Side-chain changes in a minibinder against a rubrerythrin domain protein

The target is a rubrerythrin diiron-binding domain-containing protein from Eubacteriales, or possibly one domain of it: MDNNHQIIITKRDRLLRAWENSMELVRDFQNYAQETQDDNNISKVFADYAKEEGTHASKFRELLHECQDKIIGQPYTTEL

The starting design is a minibinder of 91 residues: SKELEEKIYKIMLEAFEKLEKGEYSQSEASRVGGDLAFQLFKKFGLSMEQLAQLIAAAIKAVDEFKASGGKISPKEQAKRLAKKFMKIMNQ

Backbone model:
């Protein structure tokens, strides 16, 4: 395994973890927004932050796919 | 459309079948659903709220499938999720 291949694997792992964690936060913040609807200020922050976290997940996914295209292997998705 | 729902169904059916067989981890199946959410968001210009809802629905469907202990079939869960995705996209 050469240095370039090893660097790509490490970046892939970091991006995968970031993407997974961002998606879990989207789910959690959606749930928390619903659970706190008795306090509109708190509920709105969770709802807004779920959307912002969705954009983070989207960017990490994009970067992960670019990283994986440099490694001979399968993408994580089936095209529509 | 009906054709779009069928495509979503087929992709998620394969993911749930692989999850059932132990070929996918729960995280891997969730990533398939999350990736579909992003593809739909980009292709159809969905709102950020719709994207968040699609991601959450995908993770929940995978969690429920595993928690069911085999009571929910891959076909049943894929059908439920595809219908949920269509509802979110049409709101």
């Amino acid at each position: 395994m050469d240095n370039n291949h090893q660097i790509i694997i490490t970046k892939r792992d970091r991006l995968l973890r970031a993407w997974e964690n961002s998606m879990e936060l989207v789910r959690d913040f959606q749930n928390y927004a619903q659970e706190t609807q008795d306090d509109n200020n708190i509920s709105k922050v969770f709802a807004d932050y779920a959307k912002e976290e969705g954009t983070h997940a989207s960017k990490f996914r994009e970067l992960l796919h670019e990283c994986q295209d440099k490694i001979i292997g399968q993408p994580y998705t089936t095209e529509l | 459309s009906k054709e779009l729902e069928e495509k979503i169904y087929k992709i998620m059916l394969e993911a749930f079948e692989k999850l059932e067989k132990g070929e996918y981890s729960q995280s891997e199946a969730s990533r398939v659903g999350g990736d579909l959410a992003f593809q739909l968001f980009k292709k159809f210009g969905l709102s950020m709220e719709q994207l968040a809802q699609l991601i959450a629905a995908a993770i929940k469907a995978v969690d429920e499938f595993k928690a069911s202990g085999g009571k929910i079939s891959p076909k049943e869960q894929a059908k439920r999720l595809a219908k949920k995705f269509m509802k979110i996209m049409n709101q």

The site is mostly helical. One stretch of the target offers nonpolar Leu16, Trp19, Met23 and Val26 beside Glu20 and Arg27, another offers Lys51, Ser58, Arg61 and His65, and a loop ends the chain at Leu80. The binder meets them mainly with helices 2 and 3.

All structures and effects here are computed, not measured, and come from a model's assessment of the predicted interface. Each round changes the parent, meaning the best binder design so far, and is judged against it.

Round 1. True or false: the p.Ala52Val variant is predicted to outperform the parent in binding the target.

Prediction: True, it is expected to outperform it. On binder helix 3, Ala52 only grazes the target's Val26, Gln30 and Ala50. Valine settles against these and target Lys51, so its branched, nonpolar side chain probably fills space that alanine leaves empty. The change is carried forward.

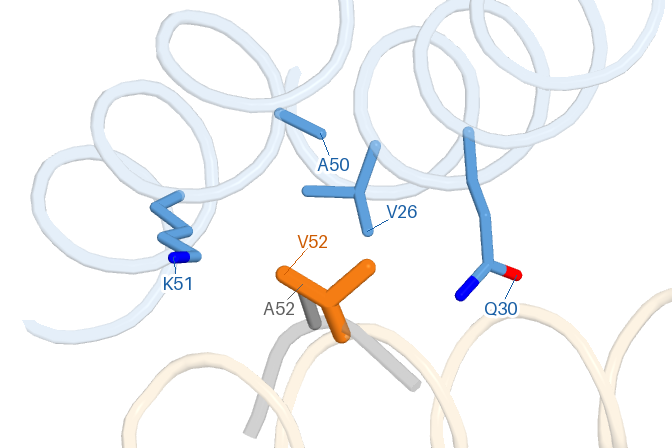
The p.Ala52Val change, with the old side chain gray, the new one orange, and target Val26, Gln30, Ala50 and Lys51 blue. The close-ups each come from a single predicted structure, whose polar contacts are dashed; the text follows the consensus of the predictions, so the two can differ.

Round 2. Would ordering p.Arg31His give me a better predicted binder than I have now?

Prediction: No, a worse binder in the model. Arg31, on binder helix 2, lies against target Leu16, Trp19 and Glu20 and forms a salt bridge with that glutamate. Histidine keeps these neighbours but trades the bridge for a hydrogen bond. Its rigid ring may suit the spot less well than a flexible chain, though the contacts do not establish the cause. The parent stays.

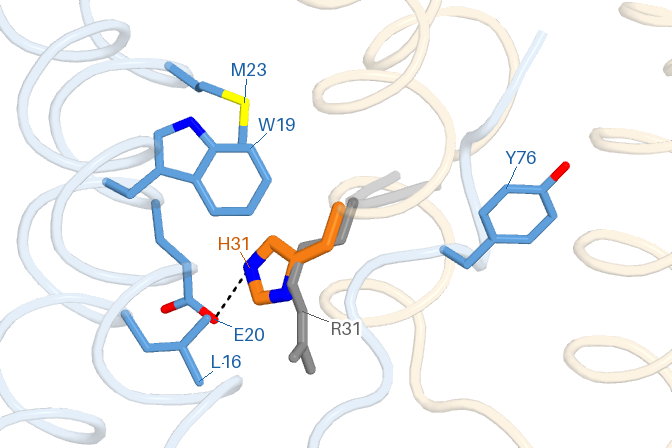
The p.Arg31His change beside target Leu16, Trp19, Glu20, Met23 and Tyr76.

Round 3. Is the p.Arg31Gln variant predicted to bind the target more strongly?

Prediction: No, it appears comparable. At the same binder position, glutamine rests only on target Trp19, giving up Leu16 and the Glu20 salt bridge. The bridge therefore seems dispensable, and its loss alone cannot explain the histidine result. The parent keeps Arg31.

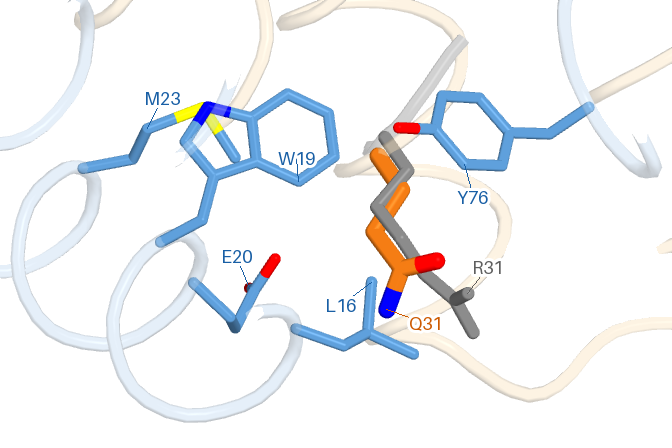
The p.Arg31Gln change beside target Leu16, Trp19, Glu20, Met23 and Tyr76.

Round 4. Is p.Arg80Lys expected to strengthen binding?

Prediction: No, it is probably neutral. Position 80 sits on binder helix 4, where neither arginine nor lysine makes lasting contact with the target, and the swap preserves the positive charge. The parent is unchanged.

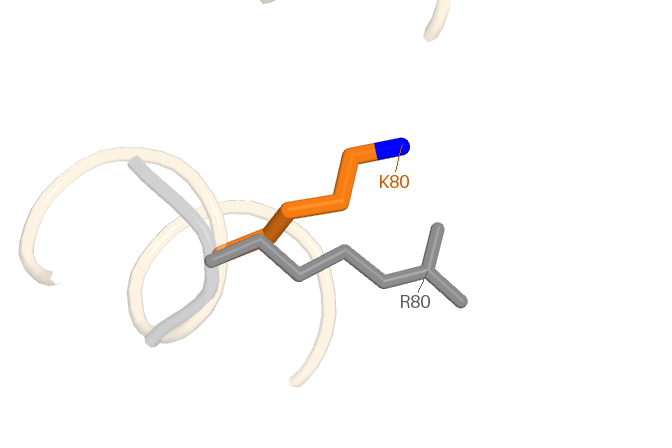
The p.Arg80Lys change, with no target residue near enough to draw.

Round 5. Suppose p.Phe38Leu and p.Ile55Trp were present. Would the design be predicted to become a poorer binder?

Prediction: Yes, a far poorer one. In the parent, Phe38 on helix 2 nestles among target Trp19, Met23, Ala57, Ser58 and Arg61, while the binder's Ile55 on helix 3 covers target Met23 and Val26. The variant cannot be placed reliably on the target, so its contacts are unknown. Leucine may underfill the aromatic ring's space, or tryptophan may crowd the isoleucine's, but the pair does not separate these possibilities. Both are dropped.

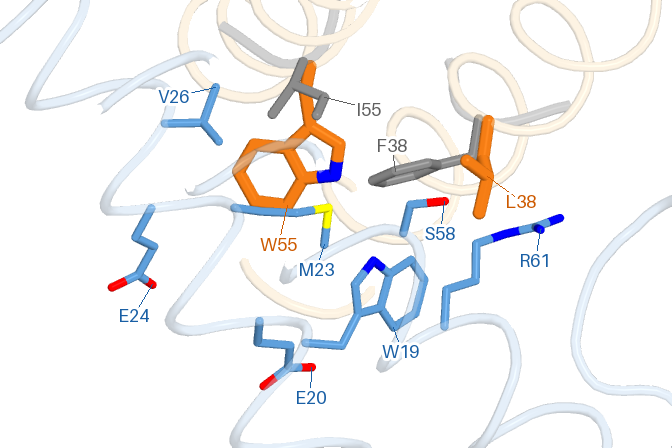
The p.Phe38Leu and p.Ile55Trp variant laid onto the parent's pose, with target residues including Trp19, Met23, Val26 and Arg61.

Round 6. True or false: p.Asp35Leu with p.Glu49Lys makes the design a weaker binder in the model.

Prediction: True, it becomes much weaker. Asp35, on binder helix 2, touches target Trp19 and forms a salt bridge with target Arg61. Glu49, on binder helix 3, merely brushes target Lys51. No dependable pose emerges for the variant. Leucine cannot pair with arginine, and the new lysine could bring positive charges together, so either change might contribute. Neither is kept.

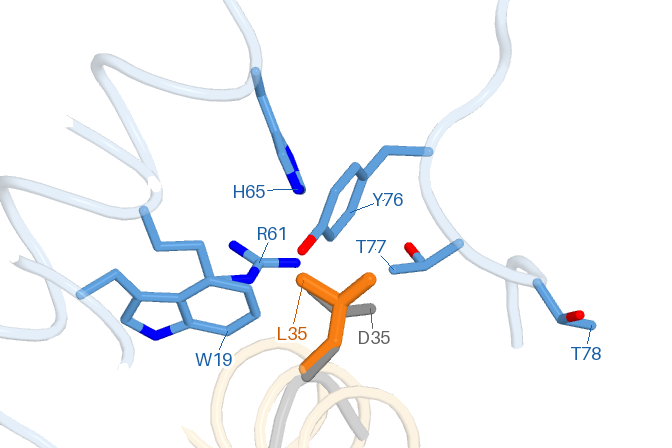
The p.Asp35Leu change laid onto the parent's pose, near target Trp19, Arg61, His65 and Thr77.

Round 7. True or false: the p.Asp35Ile variant is predicted to outperform the parent.

Prediction: False, it is expected to underperform by a wide margin. Here a change at binder position 35 is enough by itself to leave the pose uncertain. Isoleucine removes the charge that pairs with target Arg61 and puts a branched hydrocarbon in largely polar surroundings. This suggests that leucine here could account for the previous loss, without clearing p.Glu49Lys. The parent keeps Asp35.

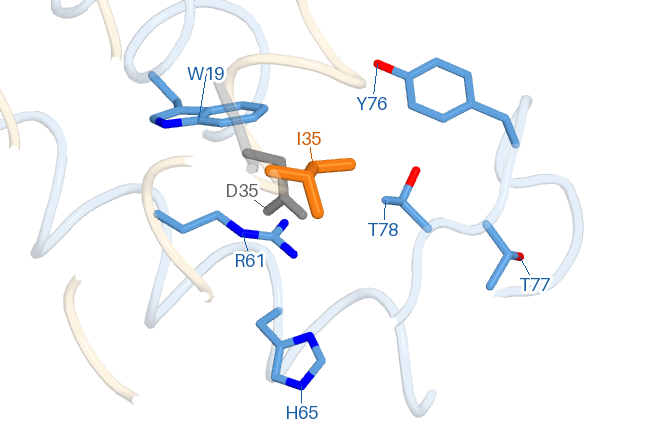
The p.Asp35Ile change near target Trp19, Arg61, His65 and Thr77.

Round 8. Would ordering p.Ser30Lys with p.Ala58Gln give me a better predicted binder than I have now?

Prediction: Yes, a better binder in the model. Neither Ser30 on binder helix 2 nor Ala58 on helix 3 has a steady partner on the target. The longer Lys30 reaches target Glu24 to form a salt bridge, while Gln58 just skims target Met23. Elsewhere, binder Asp63 comes close to the like charge of target Glu24, and binder Asp35 stops packing against target Trp19. The new bridge plausibly outweighs these shifts, but neither change is tested alone. Both are carried forward.

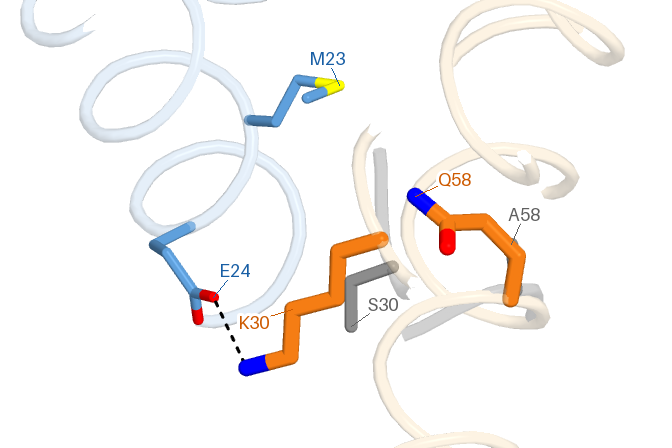
The p.Ser30Lys and p.Ala58Gln changes with target Met23 and Glu24.

Round 9. Is the p.Val52Glu variant predicted to bind the target more strongly?

Prediction: No, it appears to bind far more weakly. Binder Val52 fits among target Val26, Gln30, Ala50 and Lys51, and with glutamate the model finds no convincing arrangement. Despite the nearby lysine, partly burying a carboxylate here probably costs too much. Alanine, valine and glutamate together point to a preference for modest nonpolar bulk. The parent keeps Val52.

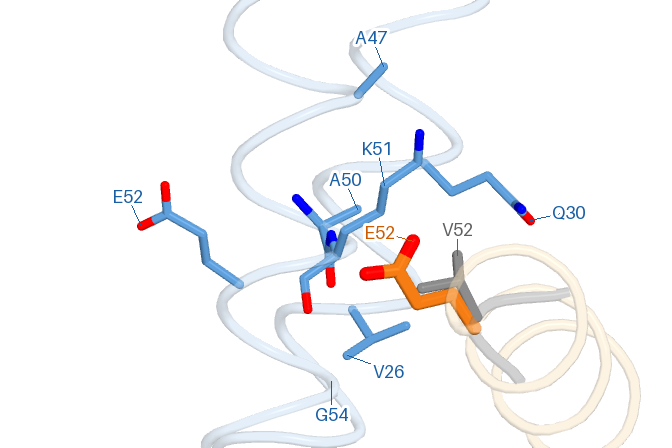
The p.Val52Glu variant laid onto the parent's pose, with target residues including Val26, Gln30, Ala50 and Lys51.

Round 10. Is p.Leu40Ile with p.Lys42Glu expected to strengthen binding?

Prediction: Yes, likely. Both positions are on binder helix 2. Isoleucine at 40 leans on target Leu80, as leucine does. At 42, a lysine lightly touching target Arg61 gives way to a glutamate that forms a salt bridge with it. Replacing a like charge with an opposite one is the more evident explanation, although the isoleucine may contribute. Both changes join the parent.

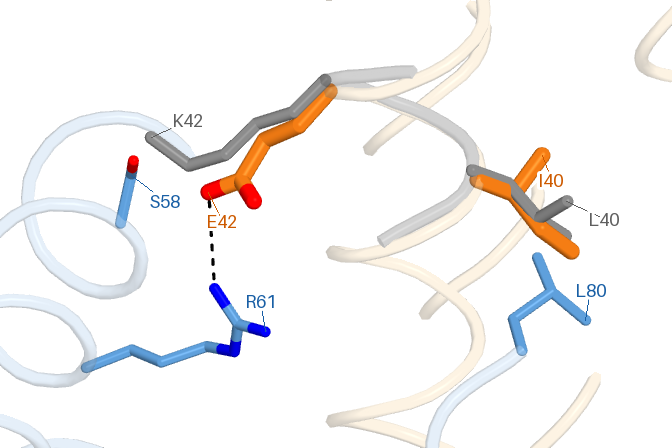
The p.Lys42Glu and p.Leu40Ile changes with target Ser58, Arg61 and Leu80.

Round 11. Suppose p.Gln39Asp were present. Would the design be predicted to become a poorer binder?

Prediction: No, about as good as before. Gln39, on binder helix 2, hydrogen-bonds to the backbone of target Thr78 and Leu80 and rests against Leu80. Aspartate keeps that packing but exchanges the hydrogen bonds for a salt bridge with target Arg61, while binder Ile11 loses touch with target Thr78. Gains and losses may cancel. The parent stays.

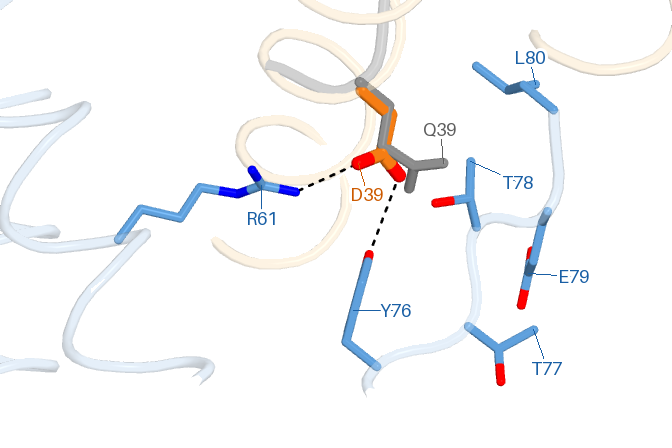
The p.Gln39Asp change with target Arg61 and Tyr76 through Leu80.

Round 12. True or false: p.Phe38Met with p.Ile59Glu makes the design a weaker binder in the model.

Prediction: True, it becomes far weaker. Binder Phe38 spans the surface from target Trp19 and Met23 to Arg61, and Ile59 on binder helix 3 lies over target Met23, Glu24 and Arg27. The variant has no trustworthy pose. Methionine lacks the broad ring, and glutamate would put a charge beside the target's nonpolar Met23 and acidic Glu24. Either could be responsible, and both are dropped.

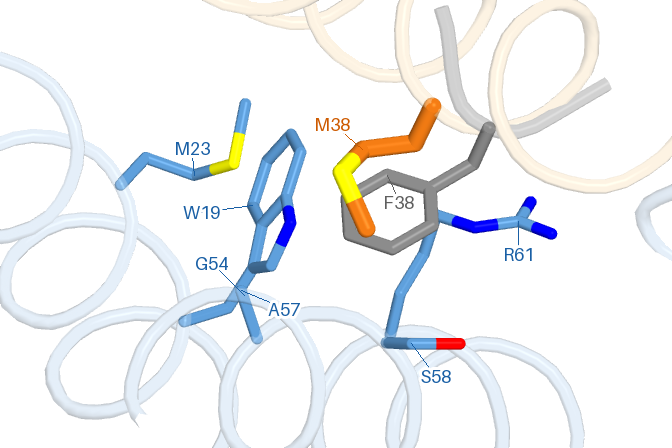
The p.Phe38Met change among target Trp19, Met23, Gly54, Ala57, Ser58 and Arg61.

Round 13. True or false: the variant with p.Gly34Lys and p.Ala56Tyr is predicted to outperform the parent.

Prediction: False, it is expected to fall far short. Gly34 on binder helix 2 just reaches target Trp19 and Met23, and Ala56 on binder helix 3 sits against target Arg27. The variant takes a different pose. Its Lys34 packs and forms a salt bridge with target Asp13, close to the like charge of target Arg12, and its Tyr56 hydrogen-bonds to target Glu20. One or both larger side chains probably cannot fit the original arrangement. Neither is kept.

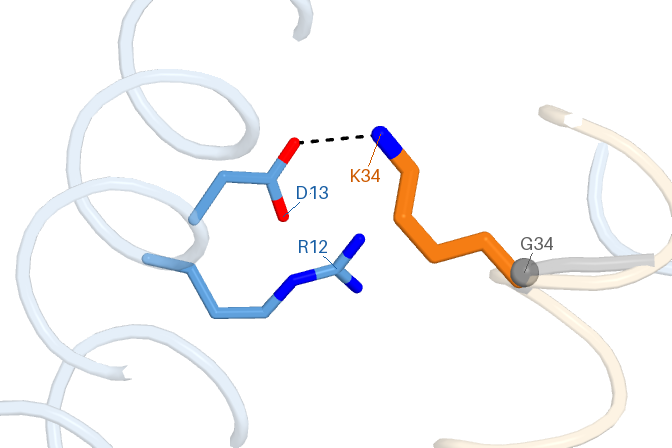
The p.Gly34Lys change, with the parent laid onto the new pose, beside target Arg12 and Asp13.

Round 14. Would ordering p.Gln39Lys give me a better predicted binder than I have now?

Prediction: No, an equivalent binder in the model. Like glutamine, lysine packs against target Leu80 and hydrogen-bonds to the backbone of target Thr78. It gains a hydrogen bond to target Thr77 and gives up the one to the Leu80 backbone, which binder Lys7 now engages. The loop seems to accept several polar partners. The parent keeps Gln39.

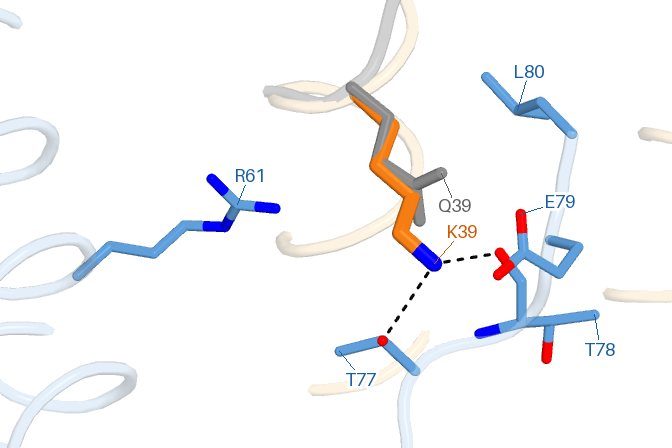
The p.Gln39Lys change with target Arg61 and Thr77 through Leu80.

Round 15. Is the variant with p.Arg31Gln and p.Val32Ala predicted to bind the target more strongly?

Prediction: No, it appears comparable. This time Gln31 on binder helix 2 retains arginine's packing against target Leu16, Trp19 and Glu20, and adds target Tyr76. A hydrogen bond replaces the salt bridge to target Glu20, which also gains one from binder Ser27. Binder position 32 stays out of steady contact with either side chain. The result again suggests that position 31 needs no charge. The parent stays.

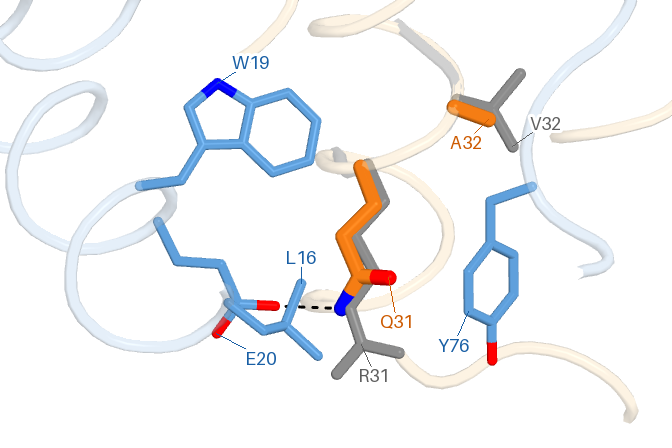
The p.Arg31Gln and p.Val32Ala changes with target Leu16, Trp19, Glu20 and Tyr76.

Round 16. Is p.Lys7Leu expected to strengthen binding?

Prediction: No, it is probably neutral. Lys7 on binder helix 1 lies against target Leu80, and leucine does the same. Lysine's hydrocarbon stem may already supply what this contact needs. The change is not kept.

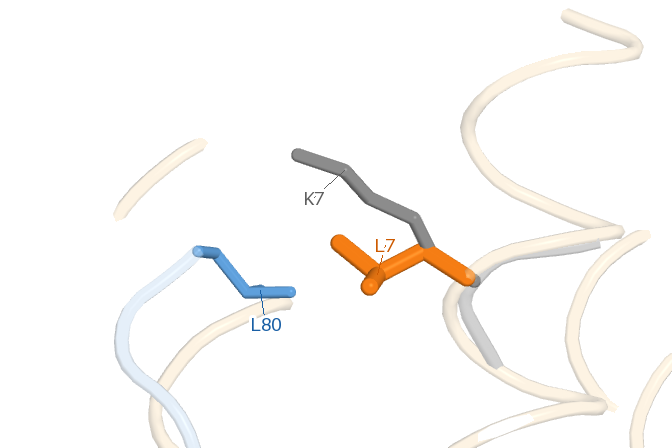
The p.Lys7Leu change beside target Leu80.

The best design is the one from round 10, carrying p.Ser30Lys, p.Leu40Ile, p.Lys42Glu, p.Ala52Val and p.Ala58Gln. It ranks far above the start in the predictions, and its interface is modelled with confidence.

Its sequence is: SKELEEKIYKIMLEAFEKLEKGEYSQSEAKRVGGDLAFQIFEKFGLSMEQLVQLIAAQIKAVDEFKASGGKISPKEQAKRLAKKFMKIMNQ

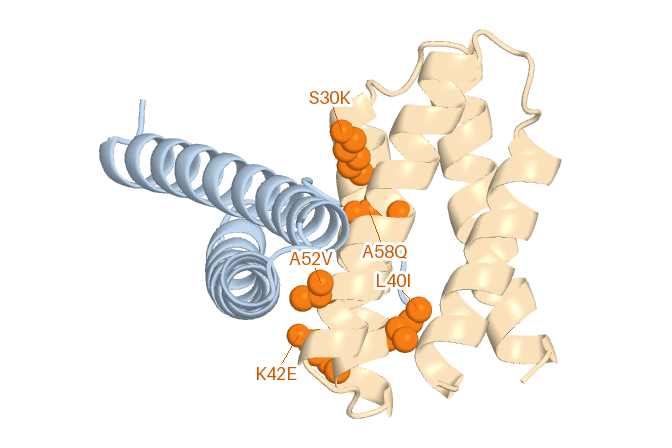
The whole final complex, with the target pale blue, the binder pale orange, and side chains that differ from the start as orange spheres.

For this target, the predictions favor a closely fitted nonpolar centre: binder Phe38 against target Trp19 and Met23, binder Ile55 and Ile59 over target Met23, and binder Val52 beside target Val26 and Ala50. They also favor keeping binder Gly34 and Ala56 small. Of these positions only 52 is tested alone, so the others are inferred from paired changes and contacts.

Around that centre, the predictions favor complementary charges, most clearly binder Asp35 facing target Arg61. Paired changes also support binder Glu42 beside the same arginine and binder Lys30 opposite target Glu24. There is more freedom at binder position 31, which takes arginine or glutamine, and along the target's terminal loop, where binder position 39 takes glutamine, aspartate or lysine and position 7 takes lysine or leucine. On the binder, the predictions argue against histidine at 31, a branched nonpolar residue at 35, and acids or much bulkier side chains in the nonpolar centre.